Interviewer: The site on this lipocalin-like domain-containing protein from Hymenobacter mixes greasy side chains with lysines and polar backbone. How does a minibinder cover the first without stranding the others away from water?

The target sequence: MRLTISTTFLSLLLLVTACTKSDQPVPTPSDTYKGTSTLSGTYKGTFQRNNASSSGQISQVSLTFADAKWTGTSQIQKYPALCSGTYEVSSSNEITFVNACIWTAEFDWTLILSGKYTLVMKDDELELSKTTGSSQDIYRLRRE

The starting binder: QNYKPMRKKFKFKNYNLQVVIAEPMEKDGYLYFVVEISYADDDNPKMQVLLKYDPDENEVELVEKADPDGFSDDEKDELVEYREKLVKEFVAQQ

Computed backbone of the complex, before any changes:
């Protein structure tokens, strides 16, 4: 699988089809997504972990994106656990983070920014969310 | 040298796991890799090691290990050895 990263914040959904002859089915998008996009700049806002029965506390956070790398800080220590790493935007609504920092074992490691998130971008706003079981993590950020 | 992260799924005993090698940090001529293991269908890390690669000796040294729960001590040791091997293979492919 080949990954290419660029600095463009474009939604790359290209569906170009021509249905001409006999038994050709309705075209479907390729399983291989070839477009790339990257984020740029510093986004600040909040993180919150919600469970089915309660809303969690709110932490102020900052995420900076540059050249397929990210860095971050959180006002409440380890809620979320932010440090640095790389990221890849694989579609218009999906981003994958890789953590490049070692963490101590004394906290809930599901708070480490790692793995796949749903990505929503609108104007200068950035929302990242991940649902695990009955728990949902939400970043609500705005470009600074 | 610009190392891209590596992600690989593998089977270990009756577990289906995945390993992620993050982009290394270079310090004093050594490369330092954070290497995470998780269950193959779960993005949350279960184990982390900090591995130091010596390019002059082609050797990998365990610097730090963090694995809050889930595996026996023997299993953790085997999984450290596996990640040391992977780092050597990963560097050799760059």
């Amino acid at each position: 699988m080949r990954l290419t990263i660029s600095t463009t914040f474009l939604s790359l959904l290209l569906l170009v089809t021509a249905c001409t002859k006999s038994d050709q089915p309705v075209p479907t998008p390729s399983d291989t997504y070839k477009g790339t996009s990257t984020l740029s700049g510093t986004y600040k806002g909040t993180f919150q972990r919600n469970n089915a029965s309660s809303s969690g506390q709110i932490s102020q956070v900052s995420l900076t994106f540059a050249d397929a790398k990210w860095t971050g800080t959180s006002q409440i220590q380890k809620y979320p656990a932010l440090c640095s790493g790389t990221y890849e935007v694989s579609s218009s609504n999906e981003i994958t983070f890789v953590n490049a920092c070692i963490w101590t074992a004394e906290f809930d490691w599901t708070l480490i920014l790692s793995g796949k998130y749903t990505l929503v971008m609108k104007d200068d706003e950035l929302e990242l969310s991940k649902t695990t079981g009955s728990s949902q993590d939400i970043y609500r950020l705005r470009r600074e | 040298q610009n190392y891209k992260p590596m992600r690989k799924k593998f089977k270990f005993k009756n577990y289906n796991l995945q390993v992620v090698i993050a982009e290394p940090m270079e310090k004093d001529g050594y490369l330092y890799f954070v290497v995470e293991i998780s269950y193959a269908d779960d993005d949350n890390p279960k184990m982390q090691v900090l591995l130091k690669y010596d390019p002059d000796e082609n050797e990998v040294e365990l610097v730090e290990k963090a694995d809050p729960d889930g595996f026996s001590d023997d299993e953790k040791d085997e999984l450290v050895e596996y990640r040391e091997k992977l780092v050597k293979e990963f560097v050799a492919q760059q």

Designer: It has to fit the nonpolar surface while offering partners to any polar groups it buries. Every structure and binding outcome here is computed, and none is measured. Each round makes swaps in the incumbent, the best binder so far.

Interviewer: Round one makes E23Y, D43E and E64M. What do the old residues do?

Designer: E23 forms a salt bridge with target K69 and touches T86. D43 meets target G115 and the K116 backbone, and E64 lies against target I102. The variant comes out far behind in the prediction. Y23 hydrogen-bonds to target S84, E43 gains a salt bridge with target K130, and M64 keeps the I102 contact. Losing the K69 charge pair may outweigh the gains, but no swap is isolated.

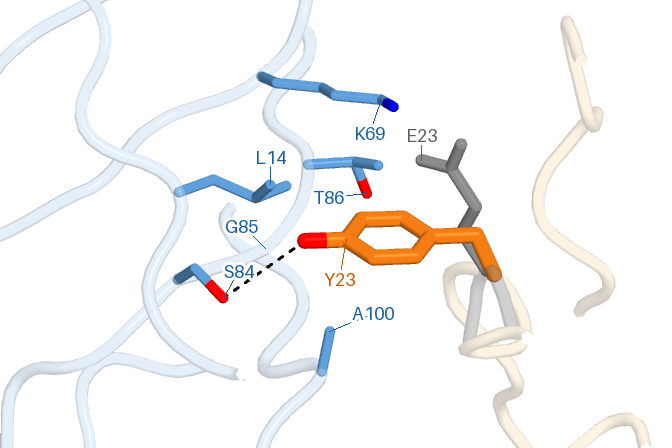
E23Y near target K69, S84 and T86, with the old side chain gray, the new one orange and target residues blue. Each close-up shows one of several predicted models, with close polar atoms joined by dashes; the description keeps to bonds found in a majority of the models.

Interviewer: What about N44A and P45K in round two?

Designer: These loop residues cover nonpolar surface, N44 at target T110 and P45 at target W109 and I112. Predicted binding is much weaker, and no reliable complex emerges. Replacing a rigid proline with a flexible, charged lysine plausibly suits this patch poorly.

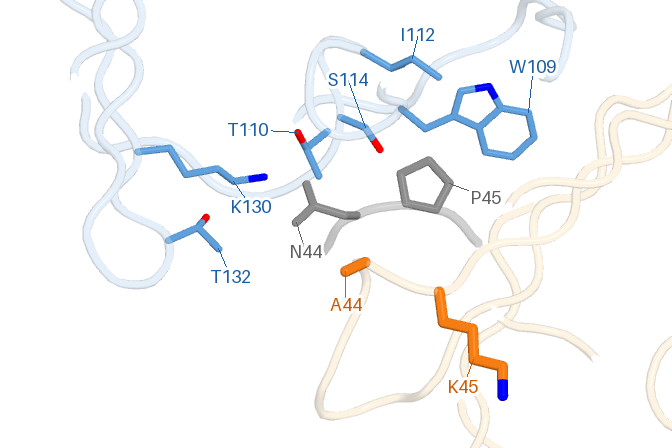
N44A and P45K beside target W109, T110 and I112.

Interviewer: Round three pairs K4V with A66S.

Designer: K4 has no lasting contact, while A66 rests against target W109. The predicted effect is negative. S66 keeps that contact and hydrogen-bonds to the backbone of target W103 and A105, but the binder shifts and its P5 leaves target T86. The added bonds do not explain the decline.

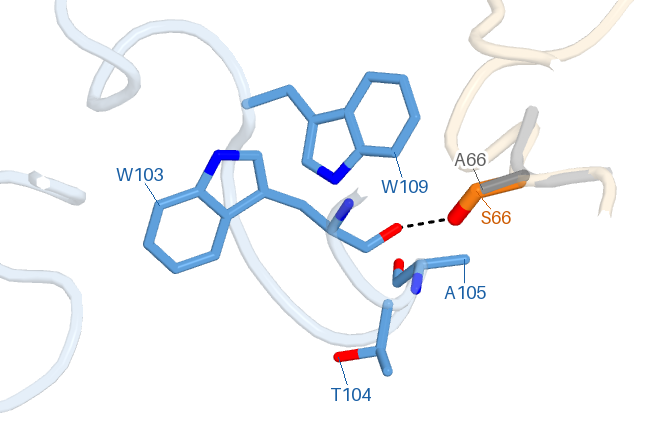
A66S with target W103, A105 and W109.

Interviewer: And round four, K46R with E64V?

Designer: K46 grazes target W109, and E64 sits against target I102. This pair comes out ahead in the prediction and becomes the incumbent. Both new residues keep the same partners. Valine probably makes a better neighbor for isoleucine than a carboxylate does, and it favors strands, though R46 could contribute.

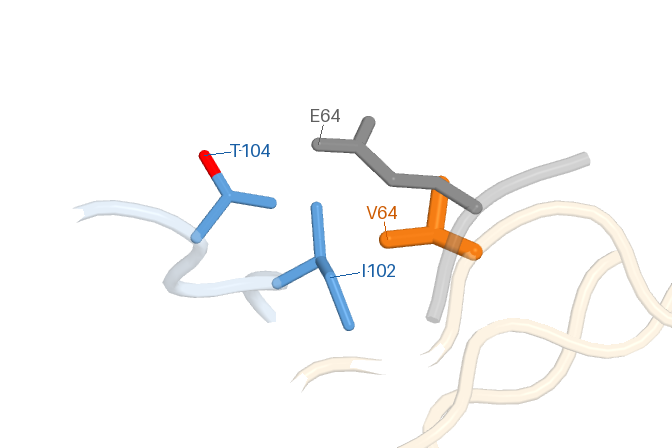
E64V beside target I102 and T104.

Interviewer: Round five brings E36T and P68A.

Designer: E36 hydrogen-bonds to target N99 and S114, and P68 leans on target W109. The variant underperforms badly in silico. A68 still reaches the tryptophan, but T36 holds no stable contact, and binder N44 loses a hydrogen bond to target K130. Threonine is probably too short to span the gap from its strand.

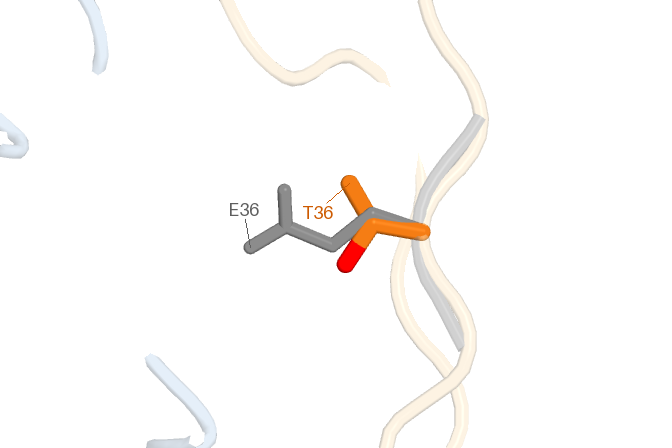
E36T, with no target residue near enough to draw.

Interviewer: How do V20T, Q48R and A66V fare in round six?

Designer: V20 touches target V98, and A66 target W109. Q48 nestles among target I102, W103 and W109, hydrogen-bonding to the W103 backbone. The predicted effect is strongly negative, with no dependable placement of the binder. Arginine may be too large and charged for the glutamine's niche, although any of the swaps could matter.

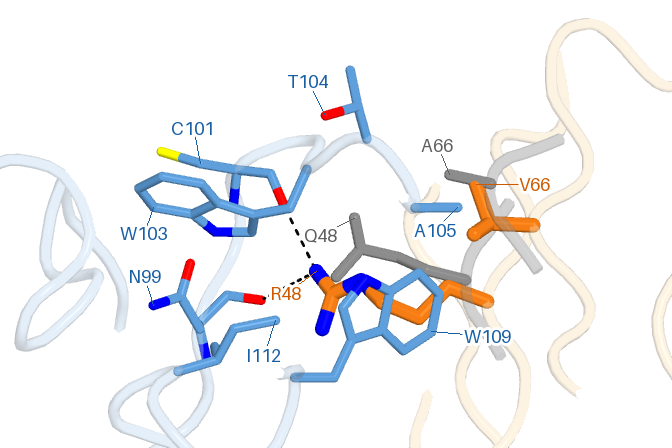
Q48R and A66V near target W103 and W109.

Interviewer: Round seven tries V34Y and A66G.

Designer: V34 lies over target A100 and C101, and A66 adjoins target W109. Predicted binding is far weaker, and the docking is uncertain. A tyrosine ring may not fit against that target loop, while glycine could loosen the binder's strand.

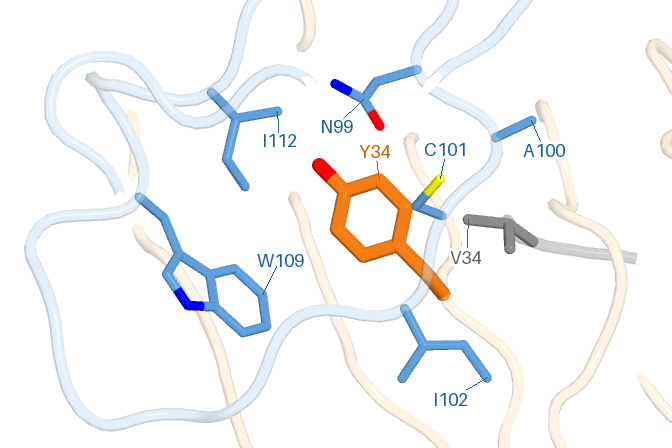
V34Y facing target A100, C101 and I102.

Interviewer: What of K4M, V34I and Q48K in round eight?

Designer: K4 has no regular partner, V34 covers target A100 and C101, and Q48 bonds to the target W103 backbone. This variant falls far behind in the prediction, without a trustworthy geometry. Lysine cannot both donate and accept hydrogen bonds as glutamine's amide does, and isoleucine may crowd the loop.

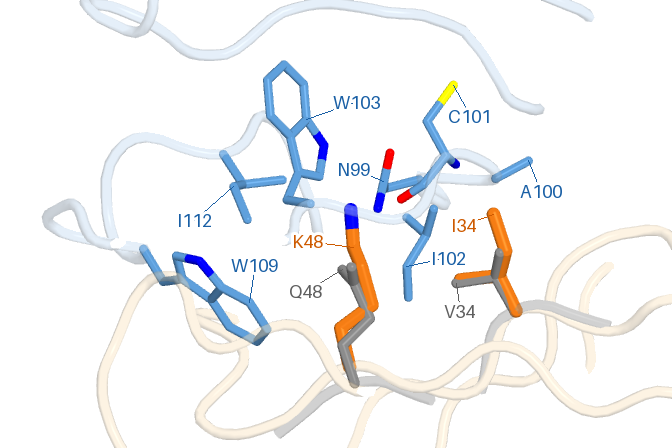
Q48K and V34I with target A100, C101, W103 and W109.

Interviewer: Round nine makes D43T and V49I.

Designer: D43 touches target G115, bonds to the target K116 backbone and uses its own backbone to bond with target K130. V49 only brushes target I102. The pair underperforms by a wide margin in silico. T43 merely skims its neighbors, and I49 has no persistent contact. The lost hydrogen bonds are the likely cost.

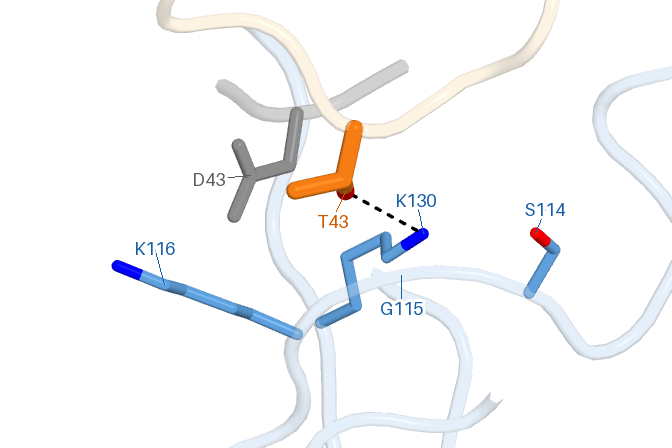
D43T near target G115, K116 and K130.

Interviewer: And V34L with D43S, in round ten?

Designer: V34 sits on target A100 and C101, and D43 links to target G115, K116 and K130. Predicted binding is much weaker. The complex is too uncertain to read contacts from, but extra bulk at 34 and removal of the aspartate both echo earlier losses.

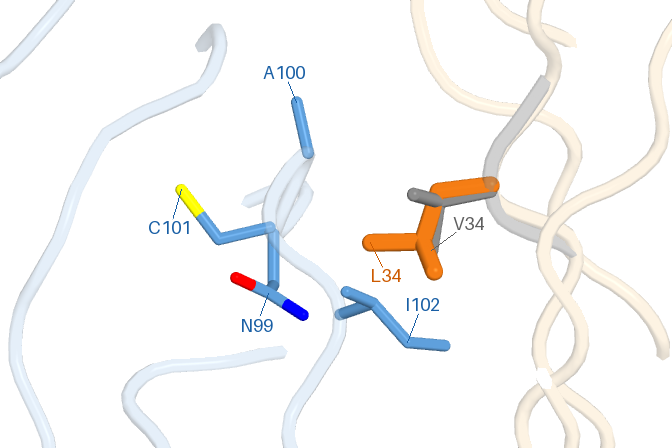
V34L beside target A100 and C101.

Interviewer: Round eleven combines V20M, M47R and V49A.

Designer: V20 contacts target V98, while M47 and V49 just graze target W109 and I102, respectively. The predicted effect is sharply negative, and the binder finds no convincing position. All three are strand residues, so a disturbed sheet is possible, but no contacts are available to settle it.

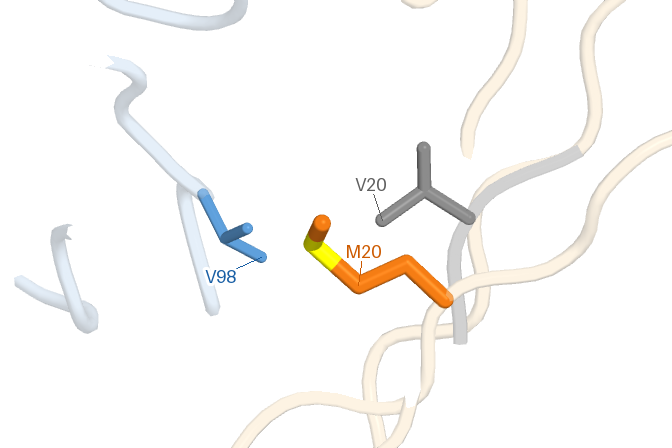
V20M next to target V98.

Interviewer: Round twelve combines P5A, V20T and V60A.

Designer: P5 touches target T86 and V98, V20 shares that valine, and V60 has no steady partner. The variant outperforms the incumbent in silico and replaces it. A5 and T20 both meet target V98, and binder R7 now reaches target T96. Threonine preserves valine's branched shape, and removing proline may let the nearby chain settle, though the credit is shared. V20T now looks a less likely culprit for round six.

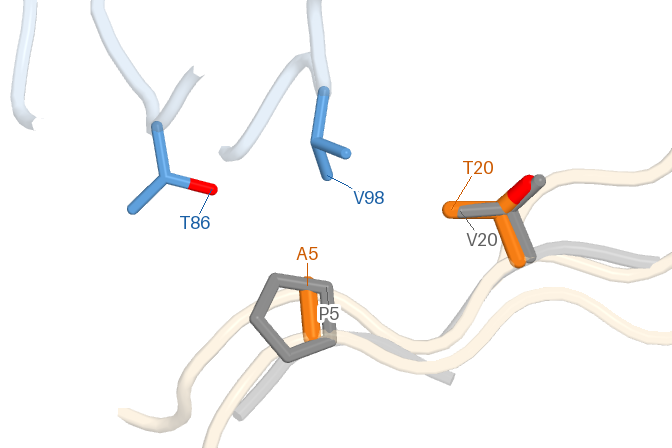
P5A and V20T with target T86 and V98.

Interviewer: What happens with A22L, E23A and R46I in round thirteen?

Designer: A22 rests on target A100, E23 pairs with target K69 and touches T86, and R46 brushes target W109 and T110. The design comes out far behind in the prediction, its placement unresolved. As in round one, the glutamate for the salt bridge is gone, and leucine may also overfill alanine's space.

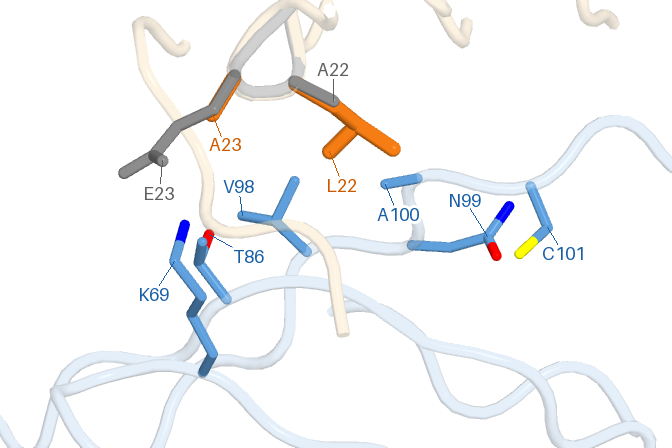
A22L and E23A near target K69, T86 and A100.

Interviewer: Round fourteen tries Q18I and A66N.

Designer: Q18 makes no consistent contact, and A66 lies against target W109. Predicted binding is stronger, so both swaps carry forward. N66 keeps the tryptophan contact and bonds to the target W103 backbone, while binder V34 and L50 gain contact with target I102. Serine also made a W103 bond in round three, so the benefit may lie in making it without displacing the binder. I18 has no steady partner but could help indirectly by favoring its strand.

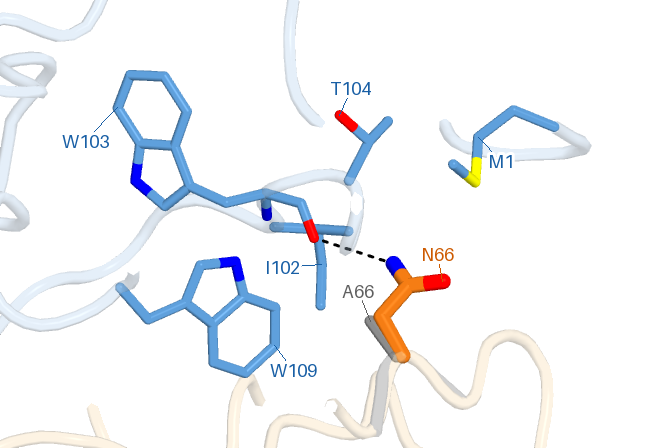
A66N with target I102, W103 and W109.

Interviewer: And round fifteen, L50V with N66S?

Designer: L50 touches target I102, and N66 engages target W103 and W109. The prediction is essentially level, so the incumbent stays. Both replacements retain those partners. The binder shifts, with S66 gaining target I102 as V34 loses it, so the changes may cancel.

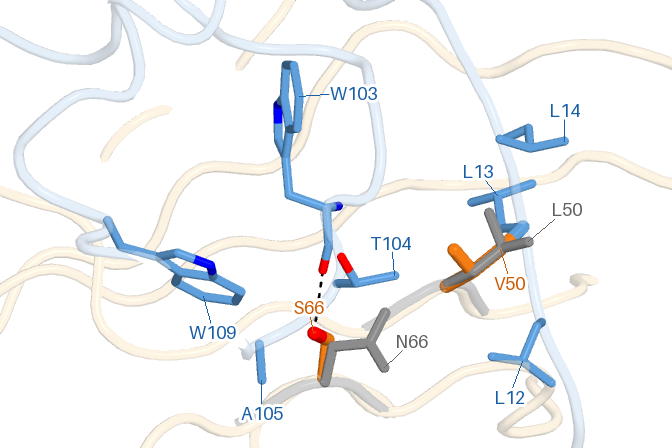
N66S and L50V, shown with target W103, A105 and W109.

Interviewer: Round sixteen makes N44G and Q48N.

Designer: N44 touches target T110 and bonds to target K130 and T132. Q48 contacts target W103 and W109, bonding to the former's backbone. The predicted effect is heavily negative. G44 loses its hold, N48 keeps only target W109, and binder E36 loses its bond to target N99. Asparagine offers the same amide as glutamine but apparently lacks the reach.

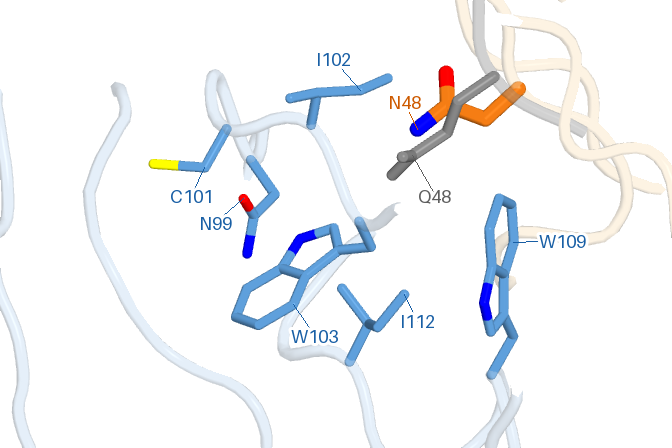
Q48N near target W103 and W109.

Interviewer: How about D43M and N66E in round seventeen?

Designer: D43 bonds to target K116 and K130, and N66 to the target W103 backbone beside W109. The variant greatly underperforms in silico. M43 touches target G115 and K116 without hydrogen bonds. E66 meets target T104 and W109 and bonds to the A105 backbone instead, while binder E36 loses target N99. Surface contact seems a poor substitute for the original polar links.

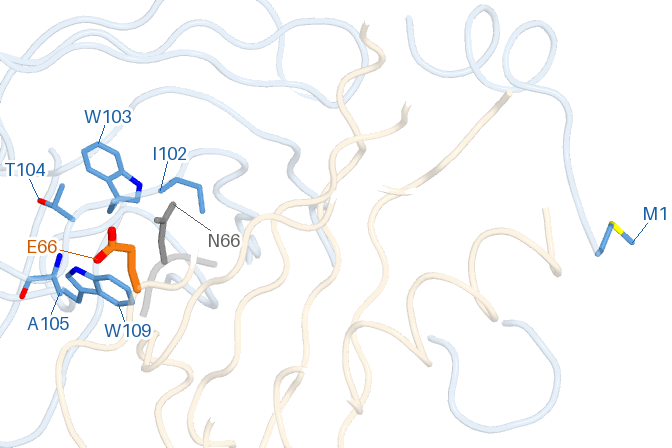
N66E with target T104, A105 and W109.

Interviewer: Which design is best overall?

Designer: The one from round fourteen, carrying P5A, Q18I, V20T, K46R, V60A, E64V and A66N. Its predicted binding is far stronger than the starting binder's, and its interface is modelled with confidence.

Its sequence: QNYKAMRKKFKFKNYNLIVTIAEPMEKDGYLYFVVEISYADDDNPRMQVLLKYDPDENEAELVVKNDPDGFSDDEKDELVEYREKLVKEFVAQQ

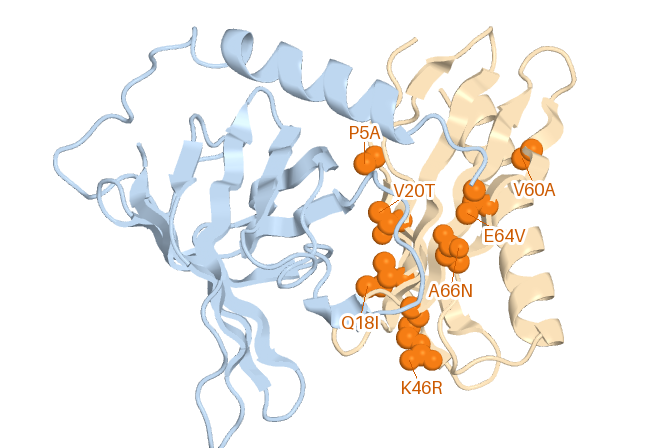
The final complex, with the target pale blue, the binder pale orange and side chains that differ from the start as orange spheres.

Interviewer: So what does this target want from a binder?

Designer: The predictions favor compact side chains over the target stretch from V98 to C101, supplied by binder A5, T20, A22 and V34. Binder L50 covers target I102, and binder Q48, N66 and P68 gather around target W109.

They also favor polar groups of matching length: binder Q48 and N66 for the target W103 backbone, E23 for target K69, E36 for target N99 and S114, and D43 and N44 for target K116, K130 and T132. Binder P45 adds nonpolar contact with target I112.

Because the swaps come in groups, individual roles remain inferences. Still, the predictions argue against added bulk at binder positions 22 and 34, positive charge at 45 and 48, and replacing the polar residues at 23, 36, 43, 44 and 48, even with close relatives.